# Mutations in a minibinder modelled against a Stenotrophomonas nitroreductase domain protein

The target was a nitroreductase domain-containing protein from Stenotrophomonas, and the sequence used may represent a single domain of it. The binder was a helical minibinder of 63 residues.

Target sequence: MHALSTLLWHTVCCQRTAESPMGFSLQQRPVPSAGAIHPVHLLVQLPLEGGQWARYNSMTHALDVLGHASTVLHGLCEEAGQVIRTEPGSLLLFVAEPAMTAAKYENPCSLVWRDAGVMQGALAIAAEALELNYCLLGITGDPWVGRLSEQCHLVGVGLAALGARP

Starting binder sequence: MSEDEIEKELKRLLKKNNKSFSEVVKIVHGGEEKKYEDDPEIREIVKLYKELMKRIFGYDDYN

Predicted structure:
Amino acid sequence: MHALSTLLWHTVCCQRTAESPMGFSLQQRPVPSAGAIHPVHLLVQLPLEGGQWARYNSMTHALDVLGHASTVLHGLCEEAGQVIRTEPGSLLLFVAEPAMTAAKYENPCSLVWRDAGVMQGALAIAAEALELNYCLLGITGDPWVGRLSEQCHLVGVGLAALGARP
Amino acid sequence: MSEDEIEKELKRLLKKNNKSFSEVVKIVHGGEEKKYEDDPEIREIVKLYKELMKRIFGYDDYN
Repeated sequence: MHALSTLLWHTVCCQRTAESPMGFSLQQRPVPSAGAIHPVHLLVQLPLEGGQWARYNSMTHALDVLGHASTVLHGLCEEAGQVIRTEPGSLLLFVAEPAMTAAKYENPCSLVWRDAGVMQGALAIAAEALELNYCLLGITGDPWVGRLSEQCHLVGVGLAALGARP
Repeated sequence: MSEDEIEKELKRLLKKNNKSFSEVVKIVHGGEEKKYEDDPEIREIVKLYKELMKRIFGYDDYN
């Protein structure tokens, strides 16, 4: 838990509001996003039986435990378990809300995936610096992510396993 | 309200007001809420959208 907290603090935590080089206020995070929109939500699977999920809140540096998402994402936990060794670790699920980017940009899809890749890459580098095992899985999170809401289009844009090194 | 009840009511109001879900997201994230401040059904749509996102992702990302 401490290592996870340090990892997230240095990558995705809002450090402060700052003026951009363009002269307007932006939320300052280590990982950038197109237009400072940050459409990729970070969900963390807690090391509890049953695969409880929380969303990382970048503004408060806290995990908000989820009820609905934990129920819907149960099958994802089972799928991930088939690929990962039995030693429990945290899962990091990247869930995009493309409509946020579409509100300001005509071609949101490529910008959203670029945001996801930048976040995932920054986490990999920070994990190595903290001597953590970090592995992007060949699982994007769909179709379970798409089932989180009927009305809101949500896209799984990655799943990573995070664990302590021996 | 259950997640099902939020989804159903949001779907109903969107259809009644001839709005797509994408238009609601634009109202919220594109800074257009003031444009509709005198429309009680659009205000309810925005409220339901924010409640839906809160149930899926938790607190604090929407005002």

The site on the target included strand residues H41, L43, R55 and V95, helical residues H68, A99, M100, A103 and L148, and loop residues E97, S149 to C152, and L154. The binder faced it with helices 1, 2 and 4 and the loop that follows helix 4.

All structures and effects reported here were computed, not measured. Each design added one mutation to the working design, meaning the best one so far, and was compared with it.

## K26->Y

Binder K26, in helix 2, only grazed target A103. With the working design as the baseline, K26->Y lowered predicted affinity for the target. The tyrosine packed against target M22 and A103, so the added contact does not explain the loss. A rigid ring may have suited this edge less well than a flexible, charged chain. K26 was retained.

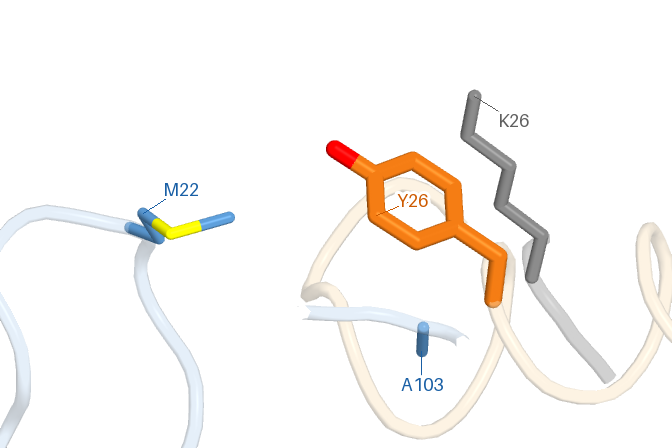
K26->Y is shown near target M22 and A103, with the old side chain in gray, the new one in orange and target residues in blue. Dashes in these pictures mark polar contacts in a single prediction; a bond that most other predictions lack is treated as absent in the text.

## R55->K

The binder's own R55, in helix 4, made marginal contact with target H68. R55->K left modelled binding essentially where it was. The lysine had no persistent contact with the target. The mutation preserved the positive charge, and the arginine had probably contributed little to the interface. It was not adopted.

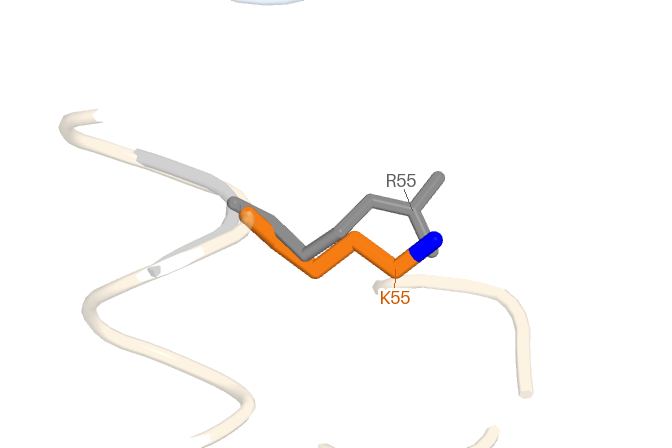
Binder R55->K is shown with no target residue near enough to be drawn.

## F21->M

Binder F21, in helix 2, lay against target Q151 and C152. F21->M was predicted to be an improvement. The methionine kept both partners, and binder Y49 now also packed against C152. A slimmer, more flexible hydrophobic chain may have let the binder settle more closely around this target loop. The mutation entered the working design.

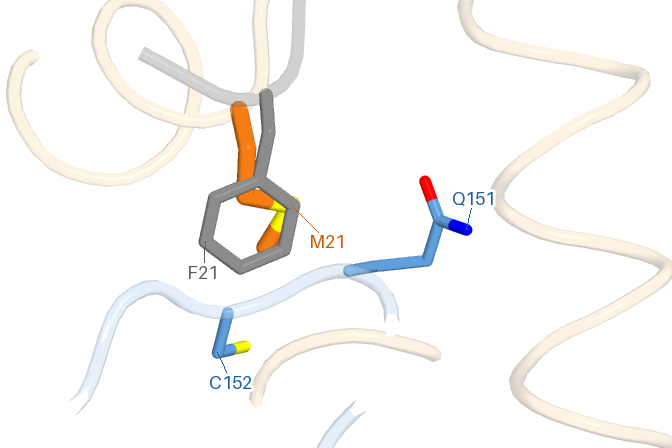
F21->M is shown beside target Q151 and C152.

## E7->R

Binder E7, in helix 1, packed against target S149 and E150, and formed hydrogen bonds to S149 and to the backbone of E150 and Q151. Relative to the working design, E7->R sharply lowered predicted affinity. The variant could not be placed reliably on the target. A carboxylate can accept hydrogen bonds from backbone NH groups, whereas arginine is a donor, so the mutation probably removed the binder's grip on this loop. E7 stayed.

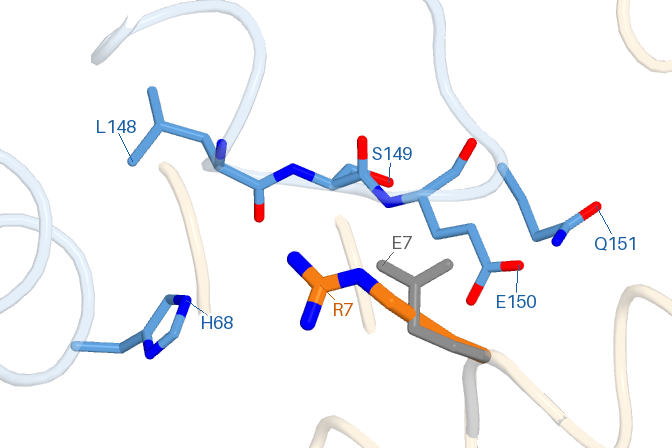
E7->R is overlaid on the earlier design's pose, near target H68 and L148 to Q151.

## G30->P

Binder G30, in helix 2, brushed target M22, F24 and A103. G30->P pushed computed binding downward. The proline made no lasting target contact, and the interface shifted. Binder M21 lost target C152, binder H29 lost target M100, and binder E7 lay close to the like charge of target E150. New packing of binder S22 on target A102 and binder L52 on target C152 did not compensate. Proline lacks a backbone NH and probably distorted the helix, and the mutation was dropped.

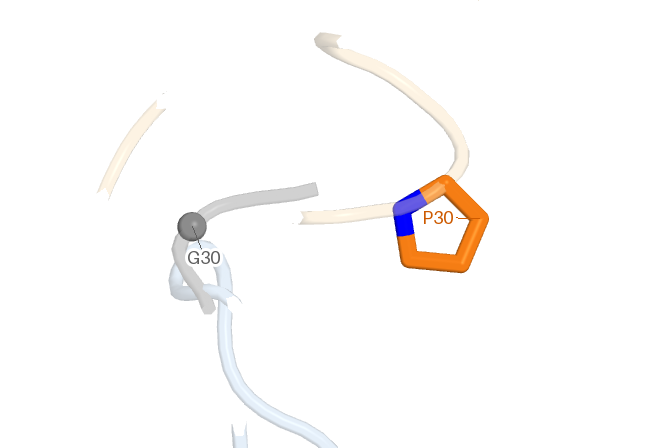
G30->P is shown with the old binder overlaid on the new pose and no target residue within drawing range.

## V25->A

Binder V25, in helix 2, rested on target A99 and M100. In the prediction, V25->A was a wash. The alanine kept A99 but no longer reached M100, which suggests that a small nonpolar group was sufficient here. The working design retained valine.

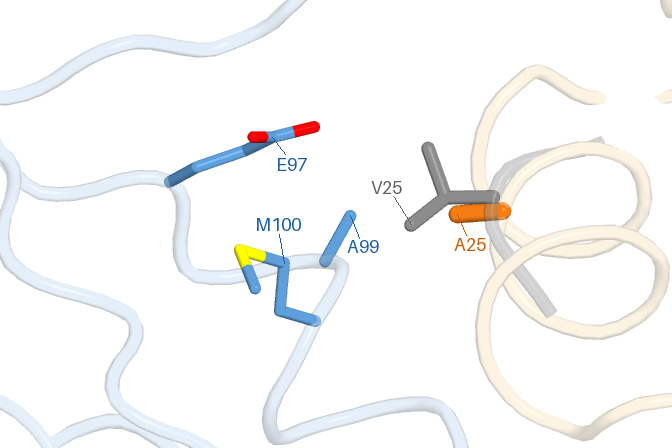
V25->A is shown with target E97, A99 and M100.

## Y49->M

Binder Y49, in helix 4, formed a hydrogen bond to target E97 and packed against target C152. Against the working design, Y49->M greatly reduced predicted affinity, and no dependable bound arrangement emerged. Methionine has no hydroxyl to offer the E97 carboxylate and no ring to fill the same space. Either loss could have been responsible, since the mutation removed both at once. Y49 was kept.

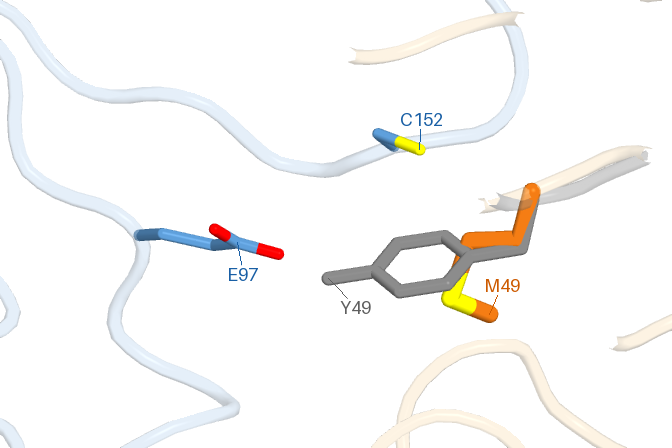
Y49->M is superimposed on the earlier design's pose, beside target E97 and C152.

## E7->W

Binder E7 was hydrogen-bonded to the target loop from S149 to Q151. E7->W drove modelled binding steeply downward, leaving the binder's position uncertain. Tryptophan is bulky and, like arginine, cannot replace a carboxylate as a hydrogen-bond acceptor. That an uncharged residue also failed suggests that the loss of glutamate mattered more than the introduction of positive charge. The mutation was discarded.

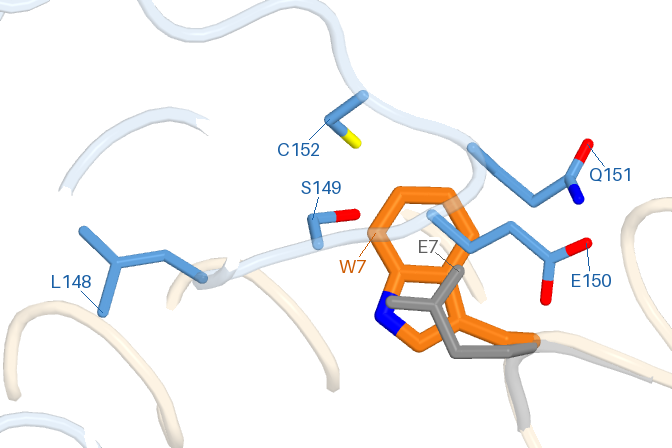
E7->W is laid onto the earlier design's pose, alongside target L148 to C152.

## D60->L

Binder D60, in the loop after helix 4, had no consistent contact with the target. D60->L was computed to be an improvement. The leucine packed against target R55, and binder Y49 gained packing against target E97, although the salt bridge between binder D61 and target R55 was lost. Nonpolar contact along the arginine side chain may have been worth more than an exposed ion pair. L60 was carried forward.

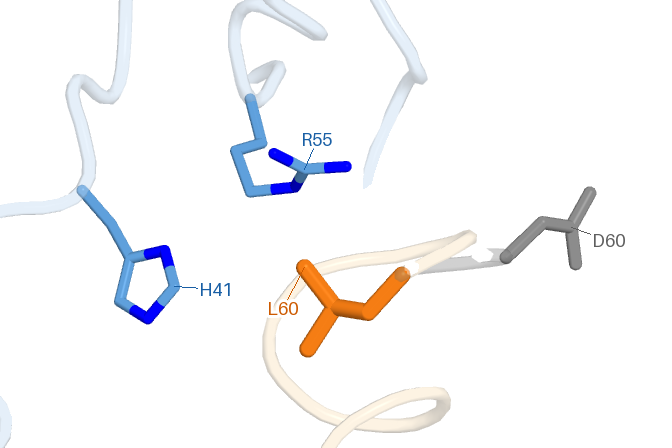
D60->L is shown near target H41 and R55.

## E3->L

Binder E3, in helix 1, packed against target H68. Compared with the working design, E3->L raised predicted affinity. The leucine also lay against H68, while binder I56 gained contact with target S149 and binder Y49 lost contact with target C152. These small shifts do not clearly explain the gain, although a carboxylate may have been a poor fit where it formed no hydrogen bond. The working design took on L3.

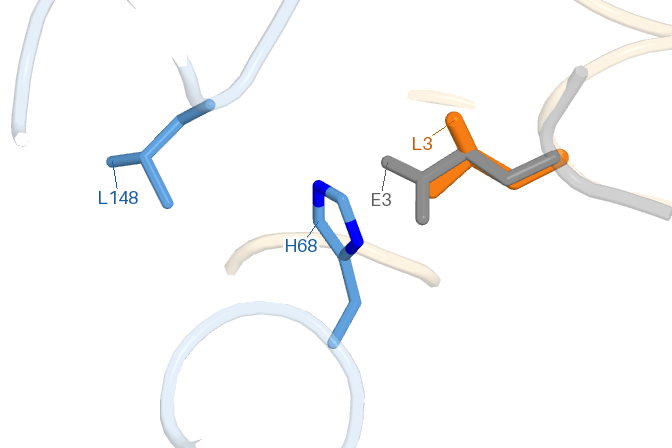
E3->L is shown with target H68 and L148.

## I56->R

Binder I56, in helix 4, packed against target L148, S149 and L154. I56->R sent predicted binding far downward, and the complex could not be modelled with confidence. The isoleucine had sat against a largely hydrophobic patch, where a long, charged side chain would probably be costly to bury and hard to fit. I56 remained.

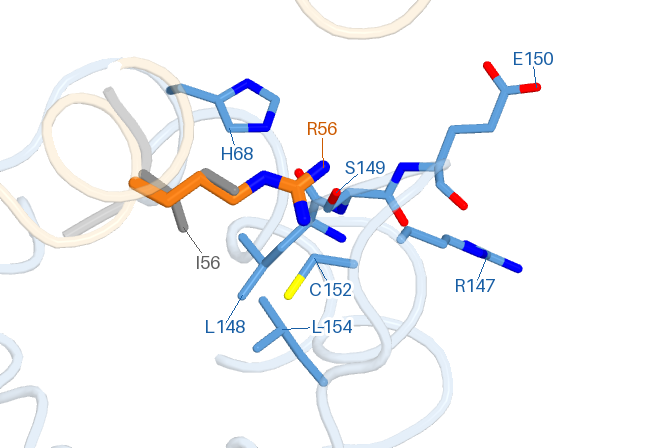
I56->R is overlaid on the earlier design's pose, near target residues including L148, S149 and L154.

## L3->K

Binder L3, introduced earlier in helix 1, contacted target H68. L3->K was predicted to make little difference. The lysine kept that packing and added hydrogen bonds to H68 and to the backbone of target L148. Binder E7 also packed against target Q151, and binder Y49 regained target C152. The new bonds may merely have repaid the cost of taking a charge out of water. Since leucine and lysine fared alike, the earlier gain perhaps came from removing glutamate. L3 was retained.

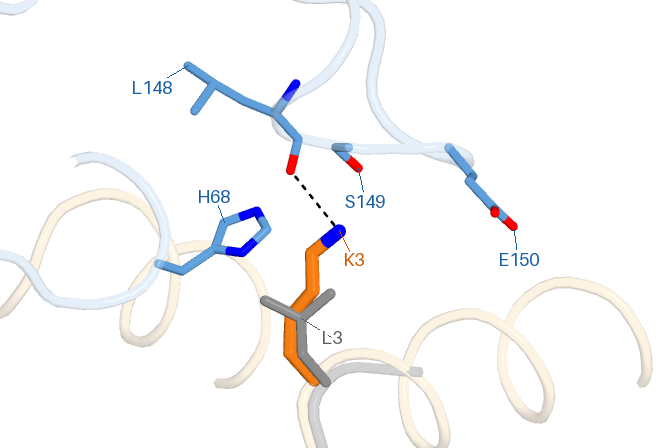
L3->K is shown with target H68 and L148 to E150.

## L10->M

Binder L10, in helix 1, by now made only light contact with target Q151. L10->M kept predicted affinity near the baseline of the working design. The methionine was similarly peripheral, and binder Y49 packed against target C152. Exchanging hydrophobic residues of similar size probably changed little at so marginal a contact. The mutation was not taken up.

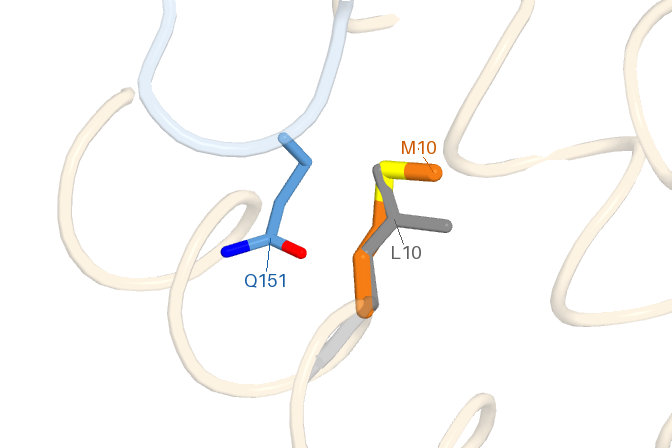
L10->M is shown next to target Q151.

## E7->Y

Binder E7 still held its hydrogen bonds to target S149 and the backbone of E150 and Q151. E7->Y caused a large fall in modelled binding, with no credible placement of the binder. A hydroxyl on a bulky ring was apparently no substitute for the carboxylate. Arginine, tryptophan and tyrosine are all larger than glutamate and none is acidic, so crowding and lost hydrogen bonds both remained plausible causes. E7 was preserved.

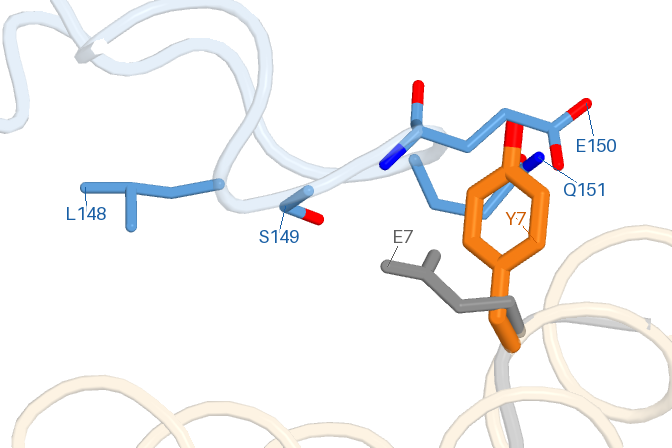
E7->Y is superimposed on the earlier design's pose, beside target L148 to Q151.

## L10->I

Binder L10 sat just within reach of target Q151. L10->I was expected to be a wash. The isoleucine packed more fully against Q151, without apparent benefit. Together with the methionine result, this suggested that the position tolerated medium-sized hydrophobic residues regardless of shape. The working design kept leucine.

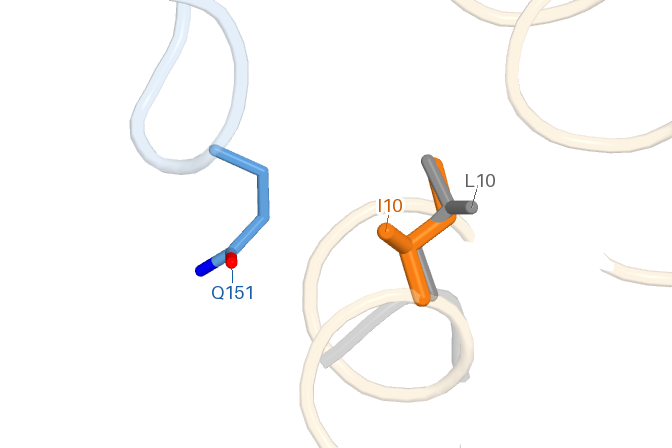
L10->I is shown against target Q151.

## F57->I

Binder F57, in helix 4, packed against target H41, L43, R55, V95 and L154, and its backbone formed a hydrogen bond to target R55. Relative to the working design, F57->I lowered predicted affinity. The isoleucine reached only H41 and L43, and the hydrogen bond was gone. Binder L10 gained packing on target Q151, and binder Y49 and L52 on target C152, without offsetting the loss. The shorter, branched side chain probably left the pocket underfilled. F57 was retained.

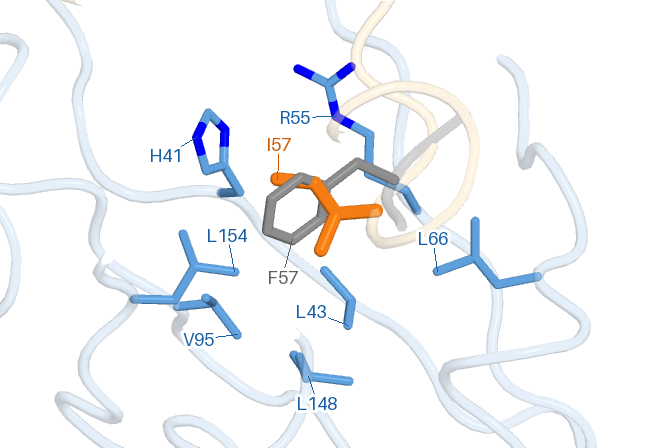
F57->I is shown among target H41, L43, R55, L66, V95, L148 and L154.

## The resulting design

The best design carried F21->M, D60->L and E3->L. It was predicted to bind far better than the starting design, and its interface was modelled with confidence. The packing of binder L60 on target R55 was not among its main contacts, so the reason for that gain remained tentative.

Final binder sequence: MSLDEIEKELKRLLKKNNKSMSEVVKIVHGGEEKKYEDDPEIREIVKLYKELMKRIFGYLDYN

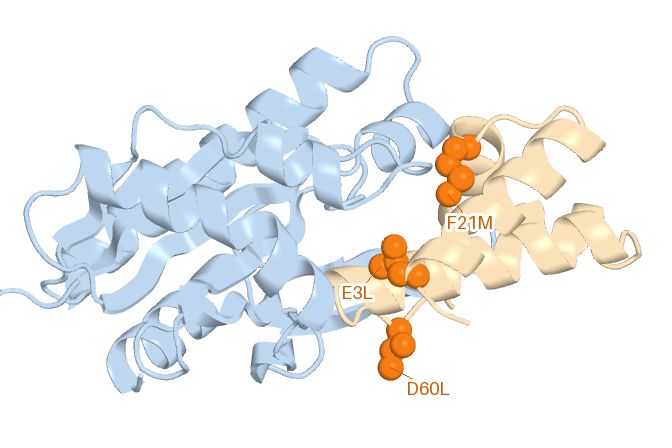
The whole final complex is shown with the target in pale blue, the binder in pale orange and side chains that differ from the start as orange spheres.

## What the target wants from a binder

The predictions favored an interface carried by binder positions 7, 49, 56 and 57. They called for glutamate at 7 to hydrogen-bond with the target's S149 to Q151 loop, and tyrosine at 49 to reach target E97. They favored a hydrophobic residue such as isoleucine at 56, against target L148 and L154, and phenylalanine at 57, in the pocket formed by target H41, L43, R55, V95 and L154.

Around this core, methionine was preferred to phenylalanine at binder position 21, leucine to aspartate at 60, and leucine or lysine to glutamate at 3. Binder positions 10, 25 and 55 tolerated the conservative changes tried.

The predictions argued most strongly against large, non-acidic residues at binder position 7, methionine at 49 and arginine at 56. They also disfavored isoleucine at 57, proline at 30 and tyrosine at 26. Extra contacts alone did not reliably improve predicted binding.